# Reading nanobody mutations against an archaeal CRM domain protein

The target is a CRM domain-containing protein from Candidatus Bathyarchaeota archaeon, possibly a single domain of it.

Target sequence: MLKLWRTLPYSIKRQEKTVLTPKMKRRIKIALSTENPTVHIGKEGVTAQIIGEVAKQLEAREMIKAKILKTALHETEAKTIATTIAEQTEAELIDVRGHTFLLFKSKKKQ

Starting nanobody, numbered sequentially rather than by an antibody scheme: DVQLQASGGGSVQAGGSLRLSCVASQNISSSYLMGWYRQVPGSQRERVALISDDYLSYAGSVEGRFTISRDNAKNSIYLQMNNLKPEDSAVYYCRAGGSRDYWGQGTQVTVSS

Modelled complex:
């Protein structure tokens, strides 16, 4: 329903992350297609340590591939795990394929 | 079919410079994502630098020291590597990714202390 209609209808400023074109999403998929995952999500799921490691790698590399181990999928779907990590690192979720997912976070504009 | 030929590797002392070249045998669409990767035996291949018509990125470990560039008239990309460090020693591969995926054979860079 309406949240606060006398203000801007949405938090537009908070939703203006880099908007990726379809062309850029394809390029990210191509760039990562032959790379091994650099983050593995295990049976403990989404932890503070995982979030910190993902954020660090995104800052250094802008795009990464992560793998969700079968033990992490006991009661949580791969897409839910990937979406949670993307949200908590303020990254764009590019693709979820099987037990892997791709993240992108542009470095600061200057 | 397209072939990529990488060259320009060699041995240098720390602090030195090298310029890598990668020449495509045919024109490659400007929409392709081109770049350089490197690999040390026993380690994962590392993304070093990427370039396309609307995207440019570097690995944090090389930012400020390496510059990727592209010359479409010569079907080439380059990697200018300045202030080289021993940890930059690796085989460097060029790549062109798009509707097809092409890799060069690699060129060895060795940086001694």
């Amino acid at each position: 329903m309406l949240k606060l209609w006398r203000t801007l209808p949405y938090s537009i400023k908070r939703q203006e992350k880099t908007v990726l074109t379809p062309k850029m999403k394809r390029r990210i998929k191509i760039a990562l297609s032959t790379e091994n995952p650099t983050v593995h999500i295990g049976k403990e799921g989404v932890t503070a340590q995982i979030i910190g490691e993902v954020a660090k790698q995104l800052e250094a590399r802008e795009m990464i591939k992560a793998k969700i181990l079968k033990t992490a999928l006991h009661e949580t779907e791969a897409k839910t795990i990937a979406t949670t990590i993307a949200e908590q690192t303020e990254a764009e979720l590019i693709d979820v394929r099987g037990h892997t997912f791709l993240l992108f976070k542009s470095k600061k504009k200057q | 079919d397209v072939q990529l030929q990488a060259s320009g590797g060699g041995s240098v002392q720390a602090g030195g410079s090298l310029r890598l070249s990668c020449v495509a045998s045919q024109n490659i669409s400007s929409s392709y994502l081109m770049g350089w990767y490197r690999q040390v035996p026993g380690s994962q291949r590392e993304r070093v630098a990427l370039i396309s018509d609307d995207y440019l990125s570097y690995a944090g470990s090389v930012e400020g020291r390496f510059t990727i560039s592209r010359d479409n008239a010569k079907n080439s990309i380059y990697l200018q590597m300045n202030n080289l460090k021993p940890e930059d020693s690796a085989v460097y591969y060029c790549r062109a990714g798009g509707s097809r995926d092409y890799w060069g054979q690699g060129t060895q860079v060795t940086v001694s202390s």

All structures and effects on binding described here are computed predictions, and none has been tested by experiment.

## 1. How does the starting nanobody respond to Ser52→Ile, Tyr55→His and Gly97→Phe?

The mutant ranks far higher and becomes the current lead. In CDR2, Ile52 gives up serine's hydrogen bond to the target's Arg27 but packs against Met24, Arg27 and Met63. His55 preserves tyrosine's hydrogen bond to target Glu62 and its contact with Met24. In CDR3, Phe97 rests on target Ile30, which glycine hardly reached. Covering more nonpolar surface probably helps, though no single mutation can claim the gain.

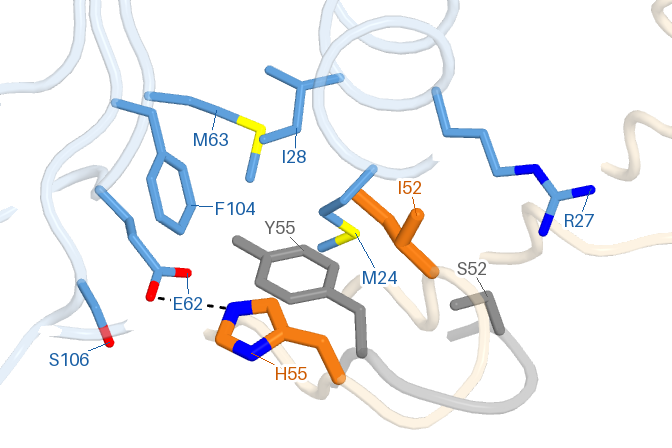
Tyr55→His and Ser52→Ile near Met24, Arg27, Glu62 and Met63, with old side chains gray, new ones orange and target residues blue. Here and below, any dashes link polar atoms that lie close in one sampled model; some don't hold up in repeat predictions, and the text doesn't count them.

## 2. What follows from Ser57→Pro, Arg95→Lys and Phe97→Leu?

This combination ranks far lower, and the lead is kept. In CDR2, proline cannot make Ser57's hydrogen bond to target Glu62. In CDR3, Lys95 loses arginine's hydrogen bonds to the backbone of target Ile30 and Ala31, while Leu97 contacts Ala31 instead of Ile30. The pose shifts. Lysine preserves the charge, but may be unable to copy arginine's hydrogen-bonding geometry.

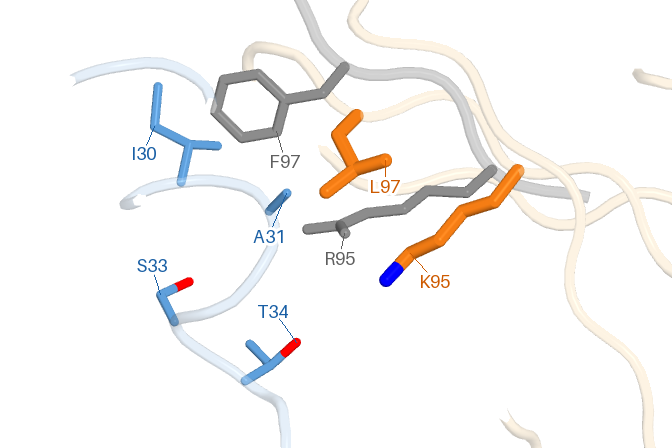
Arg95→Lys and Phe97→Leu beside target Ile30, Ala31, Ser33 and Thr34.

## 3. Where do Tyr32→Gly and Ala59→Met leave the design?

It ranks higher, and both mutations enter the current lead. Removing the CDR1 tyrosine sacrifices packing on the target's Arg27 and Ile30. In CDR2, Met59 only grazes target Ala60 and Lys107, as alanine did. The contacts do not explain the improvement.

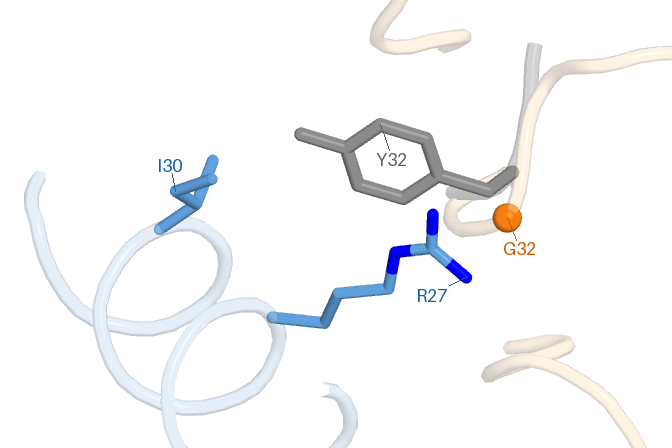
Tyr32→Gly beside target Arg27 and Ile30.

## 4. What is the effect of Ile28→Leu, Leu56→Ile and Ser99→Asp?

The ranking is about the same, so none is adopted. Binder positions 28 in CDR1 and 99 in CDR3 have no lasting target contact before or after. Position 56 in CDR2 just brushes target Glu62 with either side chain.

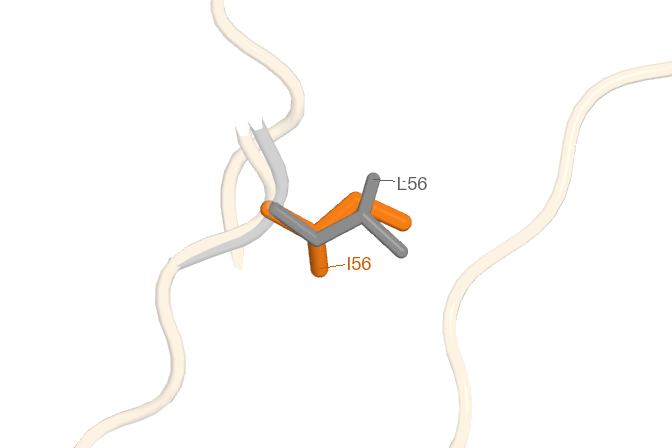
Leu56→Ile, with no target residue close enough to be drawn.

## 5. How does the lead take Ile52→Arg, Tyr58→Phe and Arg95→Met?

The mutant ranks far lower and is dropped. The nanobody adopts a different pose, where Arg52 forms a salt bridge with target Glu35 but sits near the like-charged Arg61. In CDR2, Phe58 loses the backbone hydrogen bond to target Lys107. Met95 packs on target Arg27 and cannot supply arginine's hydrogen bonds to Ile30 and Ala31. A new salt bridge can accompany a poorer interface overall.

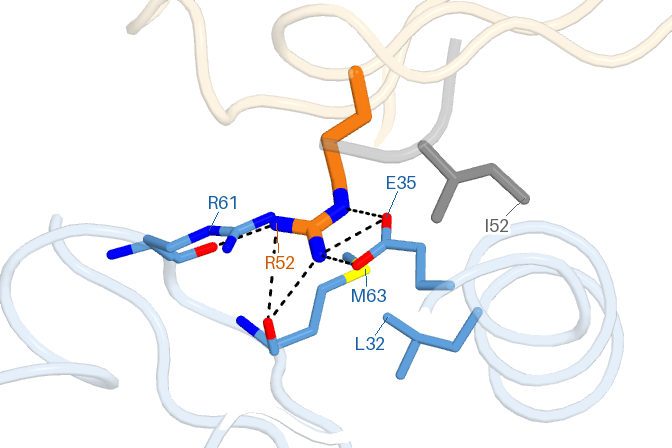
Ile52→Arg near target Glu35, Arg61 and Met63, with the old binder laid onto the new pose.

## 6. What do Leu56→Ile and Ser99→Asp do as a pair?

They leave the ranking essentially level, and the lead stands. Ile56 still skims target Glu62, and Asp99 finds no steady partner. A new charge probably matters little at a position that does not engage the target.

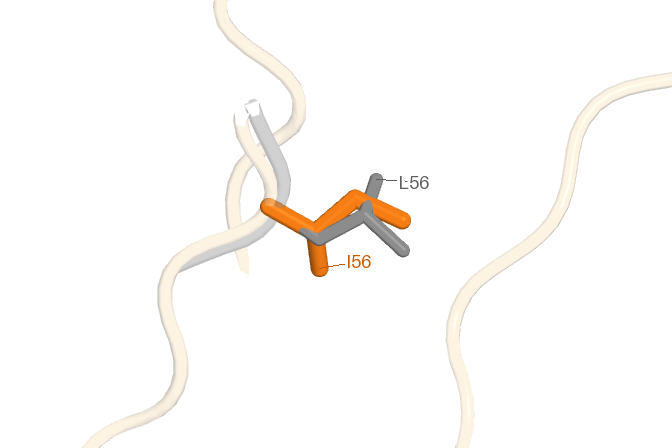
Leu56→Ile, shown without target residues because none lies near enough.

## 7. What comes of Asp54→Pro, Leu56→Ile and Gly98→Val?

This mutant ranks higher and takes over as the current lead. Pro54 in CDR2 lightly touches target Met24, Ile56 remains marginal, and Val98 in CDR3 makes no stable contact. Nearby, binder Ile52 gains packing on target Ile28, and binder Asp53 trades its salt bridge with target Arg27 for a backbone hydrogen bond.

Since Leu56→Ile made little difference in earlier mutants, the other two are likelier contributors. Proline and valine both restrict backbone motion and might steady their loops.

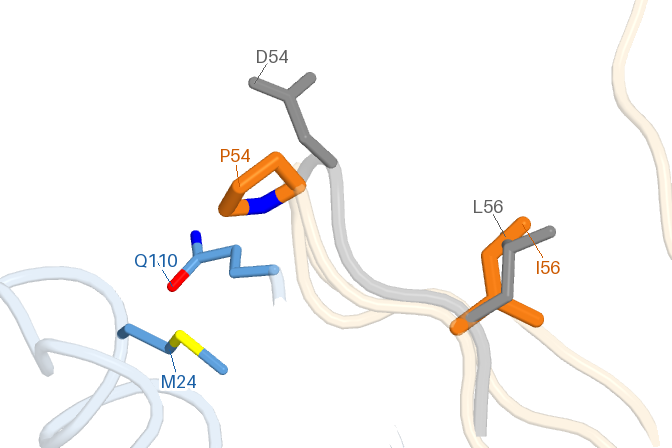
Leu56→Ile and Asp54→Pro, with target Met24 and Gln110.

## 8. How do Gly32→Leu, Ile52→Glu and Asp101→Glu play out?

They rank far lower and are discarded. No reliable pose emerges, so the new contacts are unknown. In the lead, Gly32 and CDR3's Asp101 scarcely meet the target, whereas Ile52 lies against its Arg27, Ile28 and Met63. Putting a charge into that largely nonpolar pocket is a plausible cause.

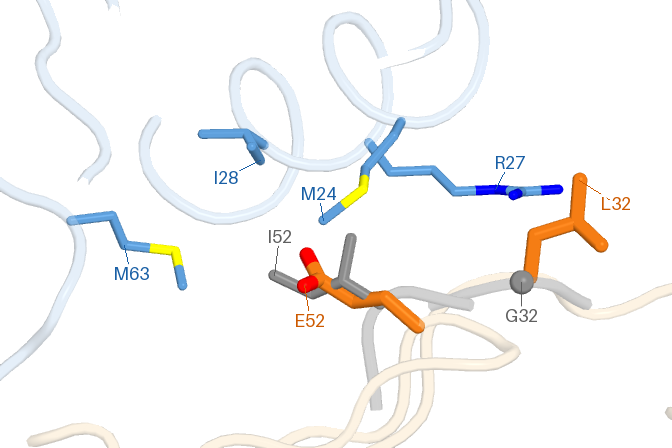
Ile52→Glu and Gly32→Leu laid onto the earlier design's pose, near target Met24, Arg27, Ile28 and Met63.

## 9. What happens with Asp53→Glu, Ser57→Phe and Tyr58→Asn?

This CDR2 mutant ranks lower than the current lead, which stays. Phe57 spreads over the target's Met24, Glu62, Met63 and Phe104, but both position 57 and binder His55 lose their hydrogen bonds to Glu62. Glu53 loses the backbone bond to target Arg27, while Asn58 keeps the one to Lys107. The extra packing seems not to repay the lost polar contacts.

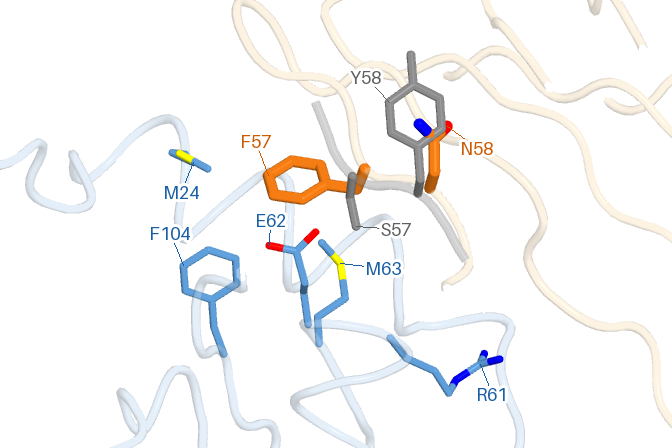
Ser57→Phe and Tyr58→Asn near target Met24, Glu62, Met63 and Phe104.

## 10. How does the nanobody fare with Ser57→Tyr and Arg95→Gly?

It ranks far lower, so neither is kept. Tyr57 packs on target Glu62, Met63 and Phe104, and again the hydrogen bonds from binder positions 55 and 57 to Glu62 vanish. Gly95 has no side chain to reach target Ile30 and Ala31. Separate parts of the interface thus lose hydrogen bonds together, which may explain the size of the drop.

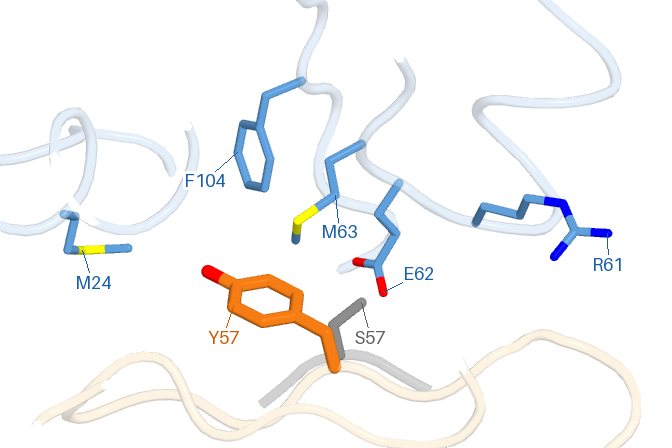
Ser57→Tyr beside target Glu62, Met63 and Phe104.

## 11. Where does a mutant with Leu50→Ile and Ile56→Leu rank?

It ranks about level with the lead and is not carried forward. In CDR2, Ile50 grazes target Ala31 as leucine did, and now Met63 too. Leu56 stays at the fringe of target Glu62. Both swaps conserve size and nonpolar character, which appears sufficient here.

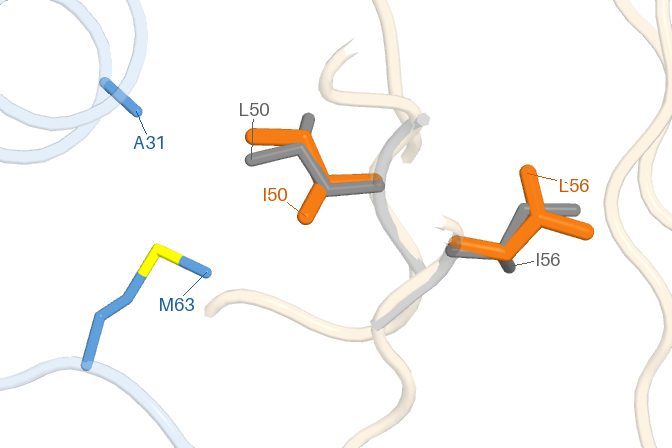
Leu50→Ile and Ile56→Leu, with target Ala31 and Met63.

## 12. What do Tyr58→Gly and Asp101→Arg bring?

The pair ranks far lower and is set aside. Arg101 reaches the target helix, hydrogen bonding to Ser33 and the backbone of Ile30. However, Gly58 loses the backbone bond to target Lys107, the pose shifts, and framework Arg47 lets go of target Arg61's backbone. Glycine may loosen CDR2, or the new arginine may pull the binder out of register.

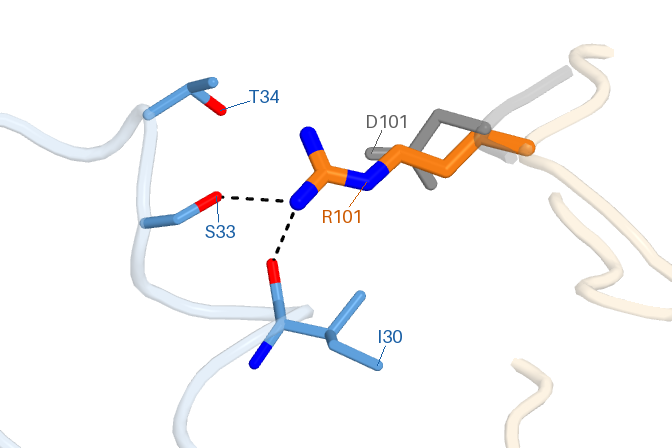
Asp101→Arg beside target Ile30, Ser33 and Thr34.

## 13. How does CDR2 respond to His55→Tyr, Ser57→Gly and Tyr58→Arg?

The mutant ranks lower, leaving the lead in place. Tyr55 retains the hydrogen bond to target Glu62 and extends its packing to Ser106. Gly57, however, loses serine's bond to Glu62, and Arg58 loses the backbone bond to target Lys107. Those two losses are the likelier cost.

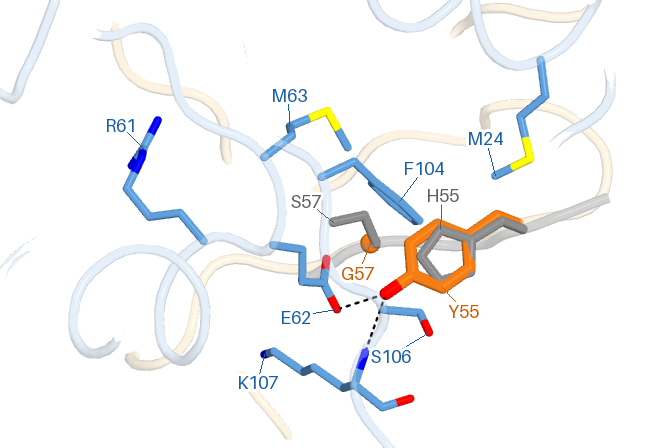
His55→Tyr and Ser57→Gly near target Met24, Glu62, Phe104 and Ser106.

## 14. What is the result of Leu50→Ala and Arg95→Tyr?

The design ranks far lower and is not retained. Its placement on the target is too uncertain to read contacts from. Alanine shrinks a side chain near target Ala31, and tyrosine is unlikely to reproduce Arg95's bonds to the backbone of Ile30 and Ala31. Either could contribute.

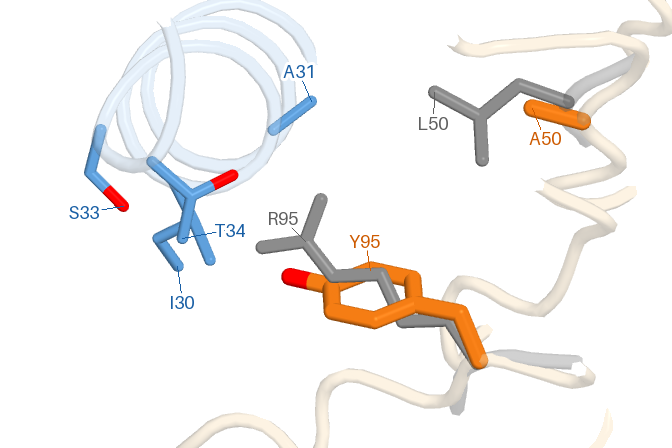
Arg95→Tyr and Leu50→Ala laid onto the earlier design's pose, near target Ile30, Ala31 and Thr34.

## 15. How do Leu50→Phe, Ile56→Val and Ser57→Asp compare with the lead?

Together they rank far lower, and the lead holds. Asp57 hydrogen bonds to the backbone of target Glu62 but brings its negative charge close to that glutamate's. Phe50 presses on target Ala31, Val56 remains peripheral, and binder Arg47 loses its bond to target Arg61's backbone. Both charge repulsion and added bulk are suspects.

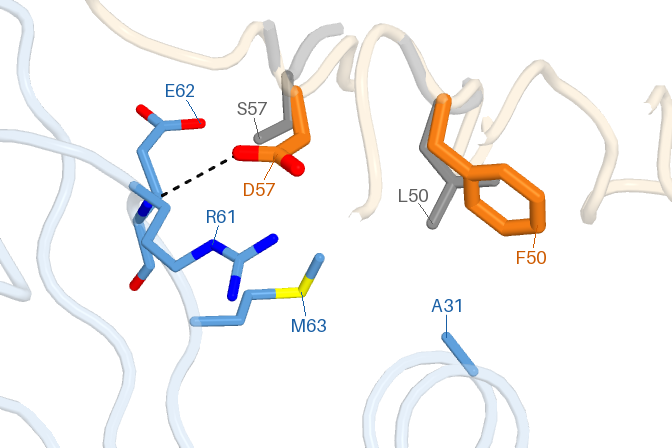
Ser57→Asp and Leu50→Phe near target Ala31, Arg61, Glu62 and Met63.

## 16. What changes with Leu33→Met, Leu50→Phe and Pro54→Val?

The mutant ranks far lower and goes no further. In CDR1, Met33 covers target Ile30 and Ala31 just as leucine did. Phe50 again meets Ala31, Val54 loses proline's light touch on target Met24, and binder Asp53 returns to a salt bridge with target Arg27. These modest changes hardly explain the drop, although Phe50 is common to this mutant and the previous one.

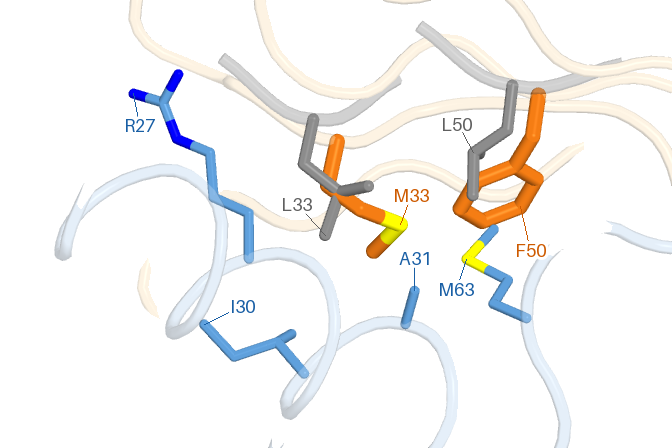
Leu33→Met and Leu50→Phe near target Arg27, Ile30, Ala31 and Met63.

## 17. Where do Gly32→Asp, His55→Phe and Arg95→Tyr take the design?

It ranks far lower, and all three are left behind. The model settles on no dependable pose. Phenylalanine lacks the polar group with which His55 bonds to target Glu62, Arg95 is missing again, and Asp32 adds charge at the interface's edge. Their effects cannot be separated.

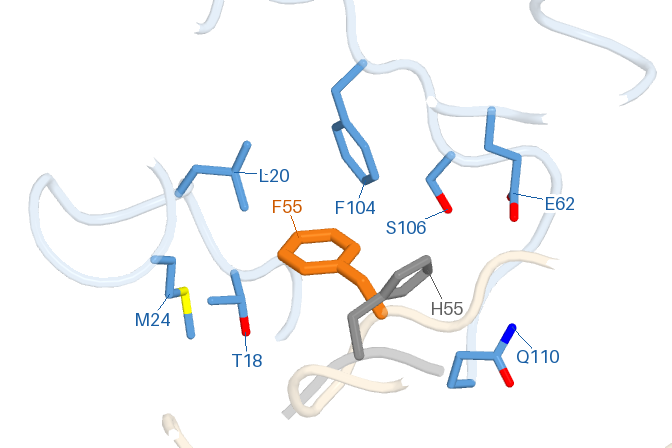
His55→Phe near target Met24, Glu62, Phe104 and Ser106.

## 18. What do Leu33→Thr and His55→Pro do to the ranking?

The pair ranks far lower, so the lead is unchanged. Thr33 still contacts target Ile30 and Ala31. Pro55 keeps target Met24 but loses both the packing on Phe104 and the hydrogen bond to Glu62, while binder Ile52 slips off target Ile28. The contacts point more toward proline, though the smaller threonine may share the cost.

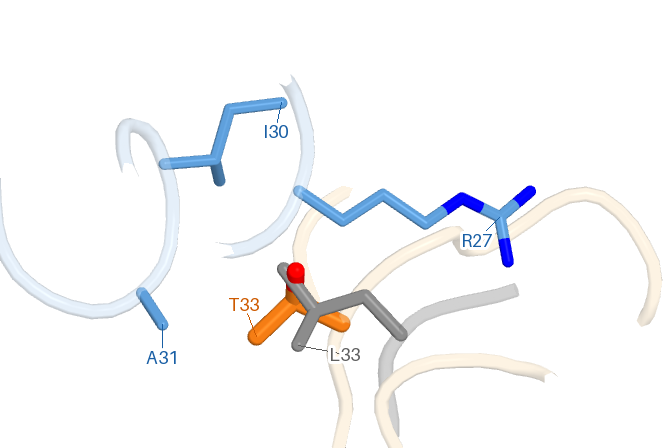
Leu33→Thr beside target Arg27, Ile30 and Ala31.

## 19. How does the lead respond to Gly32→Tyr and His55→Tyr?

The mutant ranks about the same and is not adopted. Tyr32 regains its packing on target Arg27 and Ile30. Tyr55 hydrogen bonds to target Glu62 and Ser106 and packs as far as Lys108. These added contacts bring no clear predicted benefit, but they suggest that both positions can accommodate tyrosine.

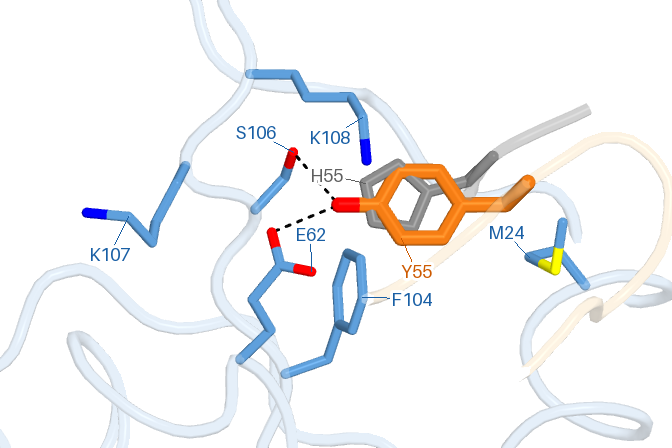
His55→Tyr near target Met24, Glu62, Phe104, Ser106 and Lys108.

## What the predictions favor

The best design is mutant 7, which ranks far higher than the start and has a confidently modeled interface. It carries Tyr32→Gly, Ser52→Ile, Asp54→Pro, Tyr55→His, Leu56→Ile, Ala59→Met, Gly97→Phe and Gly98→Val.

Its sequence: DVQLQASGGGSVQAGGSLRLSCVASQNISSSGLMGWYRQVPGSQRERVALIIDPHISYMGSVEGRFTISRDNAKNSIYLQMNNLKPEDSAVYYCRAFVSRDYWGQGTQVTVSS

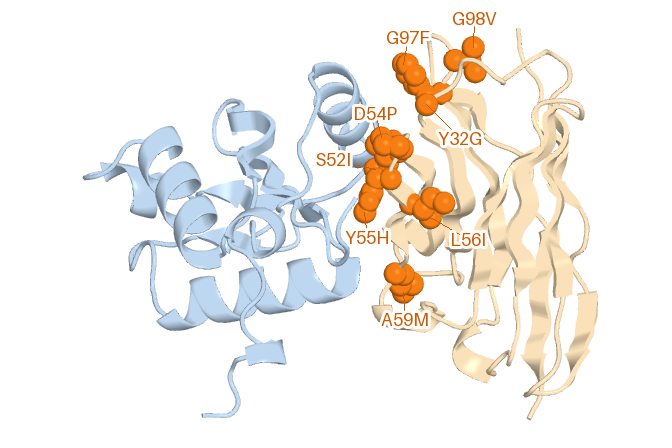
The whole final complex, with the target pale blue, the binder pale orange and side chains that differ from the start as orange spheres.

Along the target helix, the predictions favor nonpolar cover: binder Ile52 against Arg27, Ile28 and the strand residue Met63, Leu33 over Ile30 and Ala31, and Phe97 on Ile30. Binder Arg95 adds hydrogen bonds to the backbone of Ile30 and Ala31. Every mutant replacing it ranks far lower, although each carries other mutations too.

Around target Glu62, they favor a ring that can donate a hydrogen bond at binder position 55, histidine or tyrosine, and a small, neutral serine at 57. Binder Tyr58 contributes a backbone bond to target Lys107, and all mutants replacing it rank lower.

The framework also takes part, although no mutation probes it. Its Arg47 pairs with target Glu35 and bonds to the backbone of Arg61 and Met63. Binder Gln44, Gly60 and Glu63 engage target Asn36, Ala60 and Lys107, respectively.

Binder positions 28, 56 and 99 appear tolerant of the swaps tried, and 50 accepts leucine or isoleucine. With the caution that mutations come in groups, the predictions argue against charge at 52, an acid or aromatic ring at 57, a much larger or smaller residue at 50, and any gain in packing that costs the hydrogen bonds to the target's Glu62 or helix backbone.